# Fitting a nanobody to a tail protein

A tyrosine sits on a strand at the binding site of this target, a tail protein from metagenomes. Nearby loops supply a proline, a leucine and a lysine, offering a nanobody both greasy surface and charge. All structures and binding effects here came from a prediction model, so they are informed guesses, not measurements.

Target sequence: MARVTRTITSDAFTDPVKLSGYFNLSISGTWTGTITVQRSFDLGDTWHDVDTFTANTEEYGLEPEHTNAVYYRIGAKSSAFTGGSCNLRLSN

Starting nanobody: EVQLVESGGGLVQPGGSLRLSCAASGFSIKDYSMAWFRQAPGKEREFVAESDGKGRTLYGASVVGRFTMSRDDSKNTVYLQMNSLRAEDTAVYYCAADRFDSDSSDFDYWGQGTLVTVSS

Co-folded model of the target and the binder:
Amino acid sequence: MARVTRTITSDAFTDPVKLSGYFNLSISGTWTGTITVQRSFDLGDTWHDVDTFTANTEEYGLEPEHTNAVYYRIGAKSSAFTGGSCNLRLSN
Amino acid sequence: EVQLVESGGGLVQPGGSLRLSCAASGFSIKDYSMAWFRQAPGKEREFVAESDGKGRTLYGASVVGRFTMSRDDSKNTVYLQMNSLRAEDTAVYYCAADRFDSDSSDFDYWGQGTLVTVSS
């Protein structure tokens, strides 16, 4: 089972989770700011922005590459979280 | 036949250190990404660290800077050096293995765990 969750009240990301194929994301709560989904191909040495959200969202994504080191995280980059409490989930 | 056996857990004071070991048998860890997870009572399992055997290690946000994972492929063993321990590090620590080039997000093998208790 691949699943990571975090409730944030400041700039922070979930722990990383290894994902392949279709996956789900959830952003909920009462919050302001910008939430960013990122992925890494080098076990977290570098992170690449995949998508951004400014409101609560229930969506899916697709990781088309089959590598042993494709990790995802979701959260707020430096200075991107401006208020409230936001519940985050990545899962498949 | 396949086993991952964790050891090195115990009772330690806050600010202290422990070194965990995970010995693998029935397969060669050099073909696997190796990871540590932990689970505290009443909480979901939490990612701690993963090593791909190519010089890269990924750490969970709650442990980065304090824990160091290493592996010794010749001894078929991985380690977790835990420094500056805190009460919230109290958990059962599990070793896990996932074969390279797998297109699955699941880990293939899991150990039974070793208990770490951080208490004064």

Residues are numbered sequentially along each chain, not by an antibody scheme. In the starting model, the binder's CDR2 loop covered the target's P16, L43 and Y71, while CDR3 reached target residues including K18, S20 and N68. Each mutant carried one substitution in the binder and was compared with the parent sequence, meaning the best design up to that point.

## L58G

Once L58G was made, the predicted interaction was severely undermined. The binder's L58, in CDR2, had rested against the target's P16, L43 and Y71. Glycine has no side chain to cover that hydrophobic patch, and the model could no longer place the nanobody reliably.

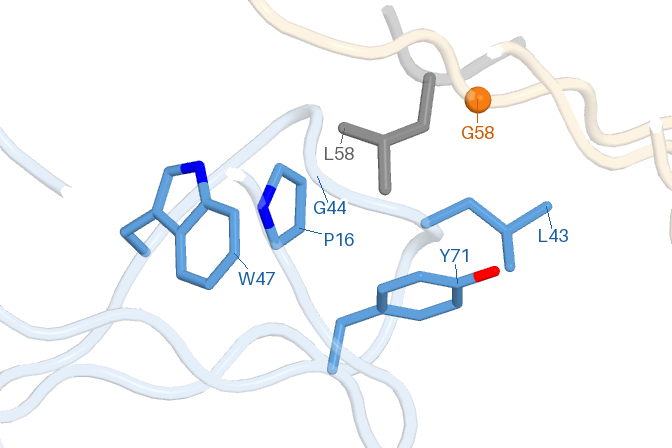
L58G beside the target's P16, L43 and Y71, with the old side chain in gray, the new residue in orange and target residues in blue. Throughout, dashed lines are the polar contacts of just the one model drawn; the description keeps to bonds found in a majority of the models.

## L58R

Following L58R, the binder was expected to hold the target far less tightly, and again no dependable complex emerged. Arginine has plenty of reach, but its charged tip was probably a poor match for the proline, leucine and aromatic ring that L58 had covered.

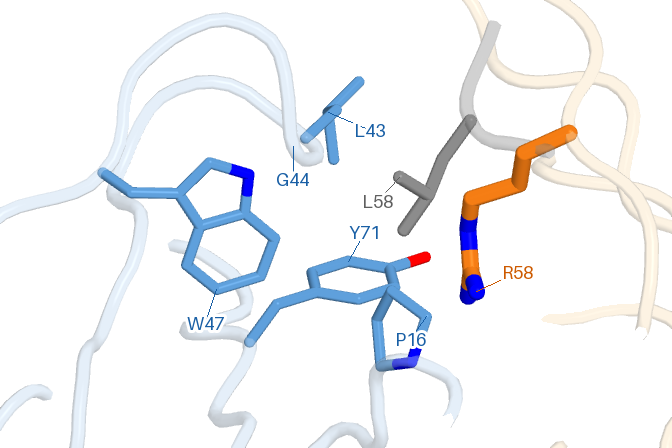
L58R with the target's P16, L43 and Y71.

## L58I

L58I was predicted to reduce affinity sharply, and it too left the binding position uncertain. Isoleucine matches leucine in size and greasiness but branches closer to the backbone, which suggested that shape mattered at this patch as well.

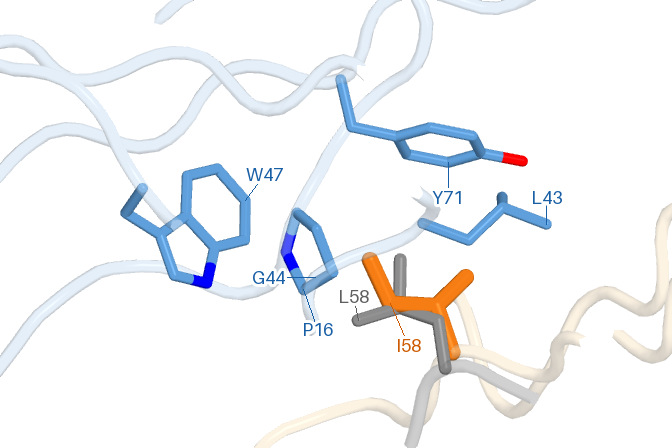
L58I with the target's P16, L43 and Y71.

## D103R

Benchmarked against the parent sequence, D103R ranked about equally for predicted binding. In CDR3, D103 had touched the target's H66 and made a backbone hydrogen bond to its S20. Arginine kept both and added a salt bridge to the target's E65, while the binder's S105 met the target's K18. Exposed salt bridges often earn little because water competes for the charges, which may explain the draw.

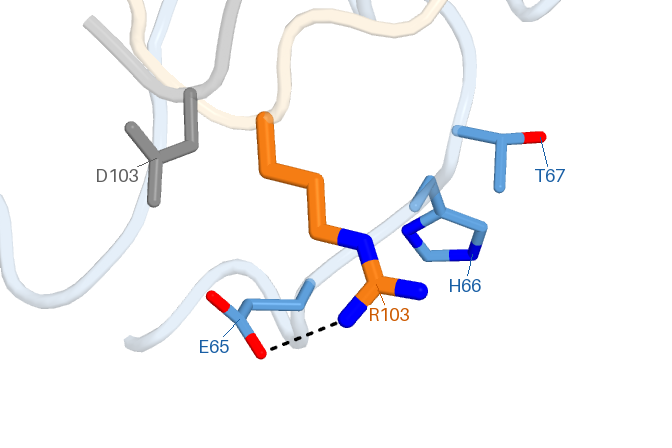
D103R with the target's E65, H66 and T67.

## D103E

For D103E, the model expected binding to hold. The longer acid lost contact with the target's H66 but kept the backbone bond to S20. That bond survived with all three side chains, suggesting that this position worked mainly through its main chain.

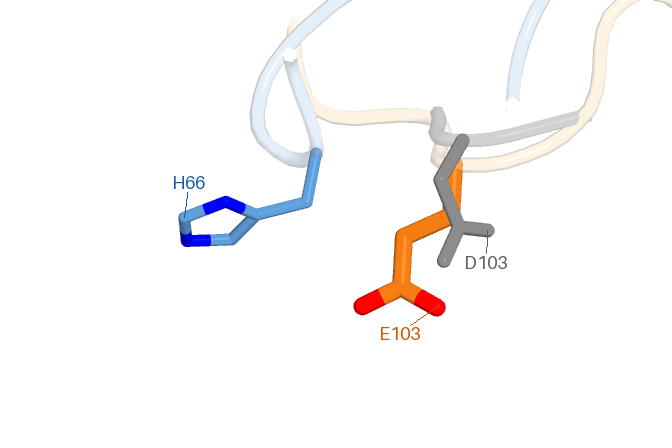
D103E with the target's H66.

## D98Q

D98Q appeared neutral in the predictions. The binder's D98, in CDR3, had formed a salt bridge with the target's K18. Glutamine lay against the same lysine and hydrogen-bonded to it, so an uncharged polar partner apparently served about as well.

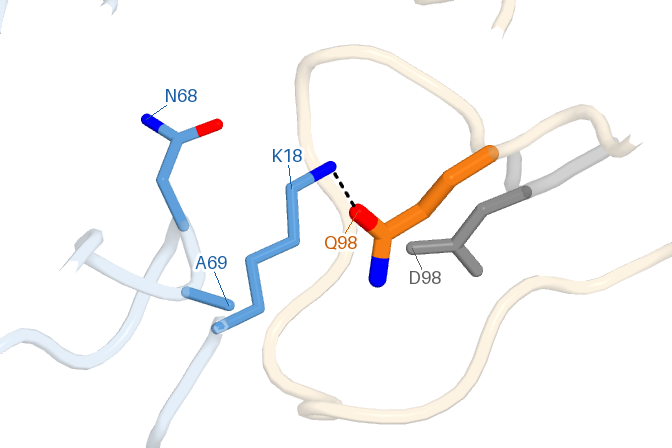
D98Q with the target's K18, N68 and A69.

## L58M

With L58M in place, the modelled interaction was greatly strengthened. Methionine touched the same target residues as leucine, P16, L43 and Y71, and the binder's F107 in CDR3 gained a contact with the target's K18. An unbranched, flexible, nonpolar chain may have settled into the patch more comfortably, though the contacts alone hardly explain so large a gain. This mutant became the parent sequence.

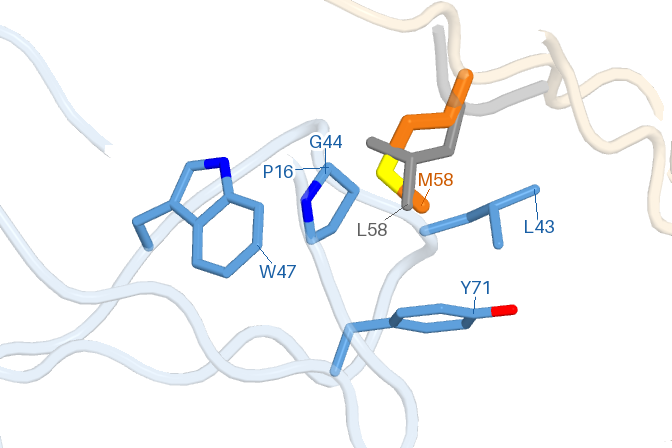
L58M with the target's P16, L43 and Y71.

## E50D

After E50D, the binder was predicted to grip the target more tightly. In the parent sequence, CDR2's E50 had touched the target's L43 and Y71 and hydrogen-bonded to the tyrosine. Aspartate kept all of this with a chain one carbon shorter, perhaps letting the surfaces draw closer: the binder's F47 now reached Y71, and its M58 reached the target's W47. E50D joined L58M in the parent sequence.

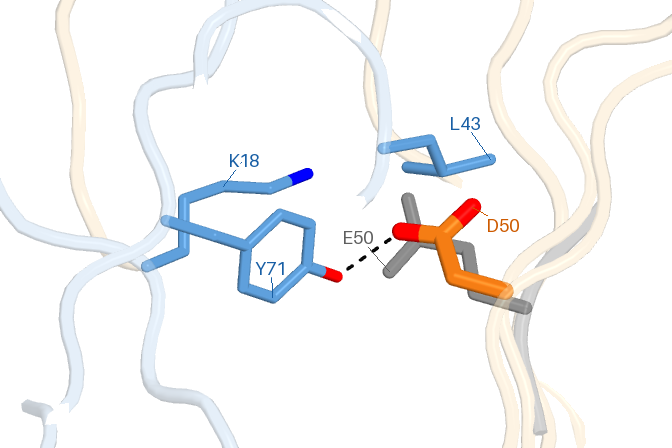
E50D with the target's K18, L43 and Y71.

## S104P

S104P was an affinity-reducing substitution in the model. CDR3's S104 had only brushed the target's K18 and S20. Proline leaned on S20, and the binder's E44 gained a hydrogen bond to the target's T5, but M58 lost the target's W47. The rigid ring may have shifted how the whole nanobody sat.

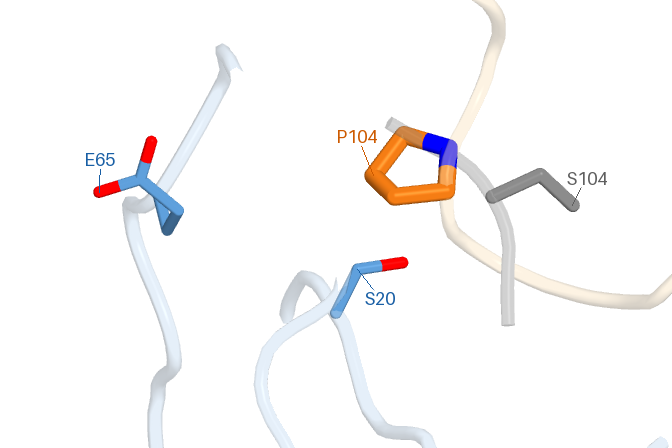
S104P with the target's S20 and E65.

## S51W

Set against the parent sequence, S51W ranked far lower for predicted binding. At this CDR2 position, serine and tryptophan alike only grazed the target's L43, so the contacts did not explain the drop. The bulky ring possibly disturbed the binder's own loop, right beside D50.

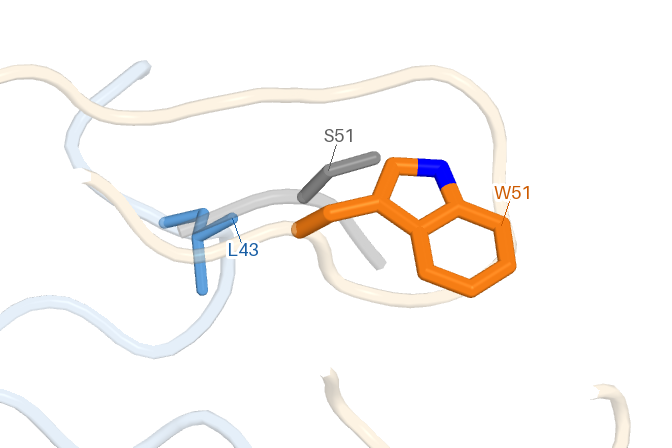
S51W with the target's L43.

## F100G

The model expected binding to stay level with F100G. In this parent sequence, CDR3's F100 made only glancing contact with the target's T67, N68 and A69. Glycine formed a backbone hydrogen bond to N68, and the ring seemed dispensable.

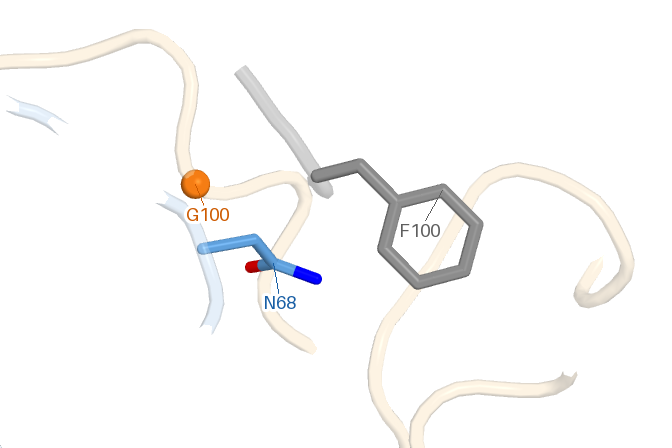
F100G with the target's N68.

## D50M

D50M appeared to compromise computed binding badly. Methionine still touched the target's L43 and Y71 but lost aspartate's hydrogen bond to the tyrosine. Three other binder–target contacts went too: F47 with Y71, M58 with W47, and F107 with K18. New contacts from the binder's D98 and S104 to K18 did not compensate. Both acids tried here had bonded to Y71, so this position likely needed a good hydrogen-bond acceptor, preferably a short one.

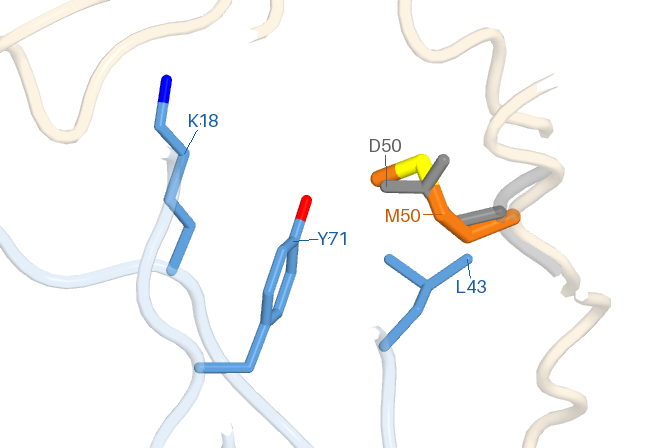
D50M with the target's K18, L43 and Y71.

## S33T

Once S33T was introduced, the predicted interaction was heavily weakened, and the model found no trustworthy arrangement of the pair. S33, in CDR1, had only skimmed the target's K18, a contact too faint to explain this. Threonine's extra methyl group may have crowded neighboring binder residues.

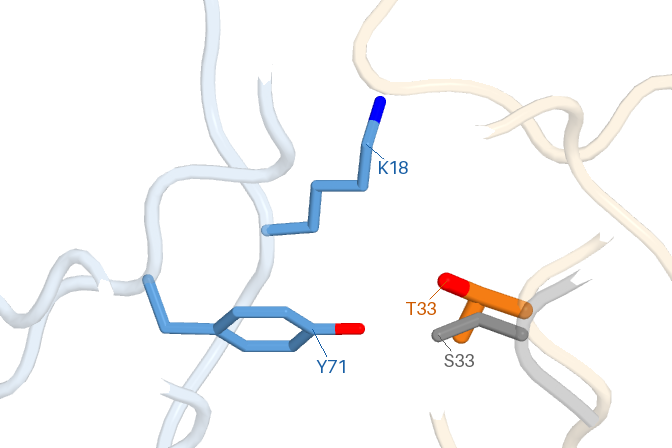
S33T with the target's K18 and Y71.

## M58I

Following M58I, the binder was expected to bind less tightly. Isoleucine kept methionine's contacts with the target's P16, L43, W47 and Y71 and even added G44, but the binder's F107 lost the target's K18. Isoleucine had now trailed in two different parent sequences, consistent with branching near the backbone being awkward here.

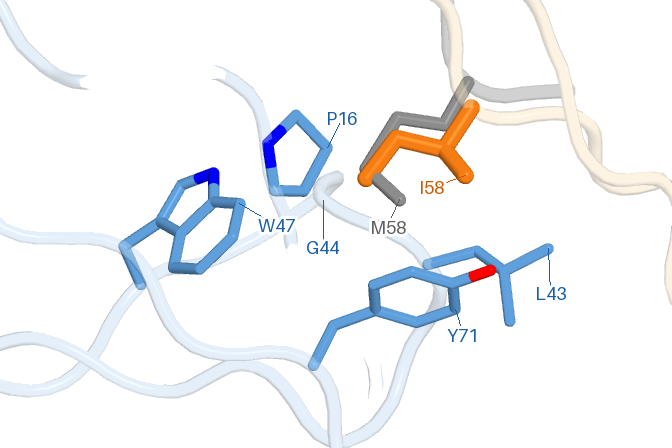
M58I with the target's P16, L43, G44, W47 and Y71.

## M58W

M58W was predicted to cut affinity steeply, leaving no reliable binding geometry. Tryptophan is hydrophobic, but its rigid double ring was probably too large for the space methionine had occupied among the target's P16, L43, W47 and Y71.

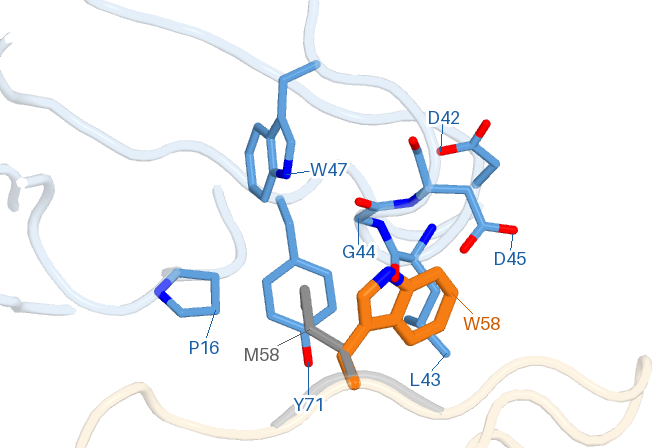
M58W laid onto the earlier design's pose, with the target's P16, L43, W47 and Y71.

## D101Q

Compared with the parent sequence, D101Q ranked about the same for predicted binding. CDR3's D101 had been at the very edge of contact with the target's T67, and glutamine made a backbone hydrogen bond to the target's N68. As with F100G, a bond to that loop residue brought no clear benefit.

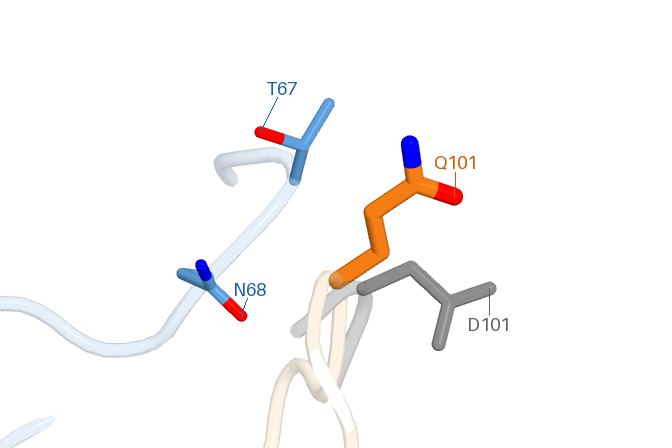
D101Q with the target's T67 and N68.

## T57V

For T57V, the model expected binding to remain steady. CDR2's T57 had only fleetingly met the target's L43, and the similarly shaped valine made no lasting target contact. The hydroxyl apparently contributed little, despite sitting next to M58.

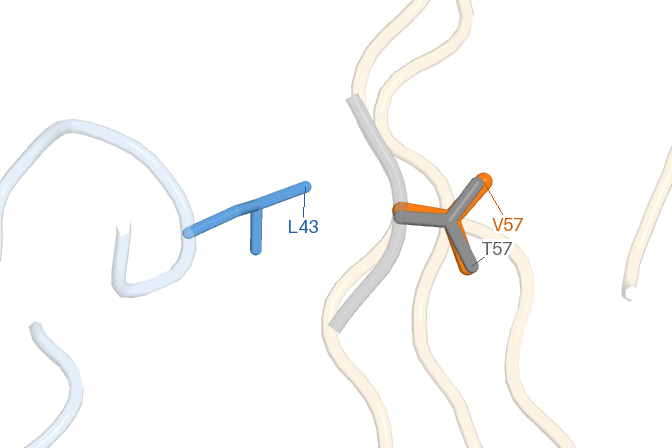
T57V with the target's L43.

## The final design

The best design overall was E50D + L58M, with a confidently modelled interface and predicted binding far above that of the starting nanobody.

Final sequence: EVQLVESGGGLVQPGGSLRLSCAASGFSIKDYSMAWFRQAPGKEREFVADSDGKGRTMYGASVVGRFTMSRDDSKNTVYLQMNSLRAEDTAVYYCAADRFDSDSSDFDYWGQGTLVTVSS

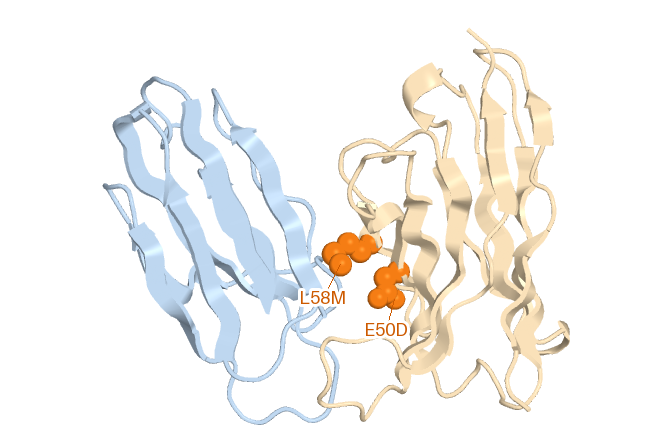
The final complex, with the target in pale blue, the binder in pale orange and the side chains of E50D + L58M as orange spheres.

## What this target wants

The predictions favored a close fit to the target's P16, L43, W47 and Y71, carried by binder positions 58 and 50. At 58 they favored methionine, which is nonpolar, flexible and unbranched, over leucine and isoleucine, while glycine, arginine and tryptophan fared very poorly. At 50 they favored a short acid that hydrogen-bonds to Y71, and strongly disfavored methionine.

Around that core, the binder's F47, D52 and R56 helped cover the same patch, and its E44 paired with the target's R3, though none was varied. The target's K18 met the binder's F107 and a polar partner at 98, where aspartate and glutamine did equally well. Binder positions 57, 100, 101 and 103 tolerated the substitutions tried without gaining from them.

The predictions argued against enlarging the binder's S33 or S51 and against proline at 104, although those serines had hardly any contact with the target. Above all, they favored small adjustments of side-chain length and shape around Y71 over extra bonds at the rim.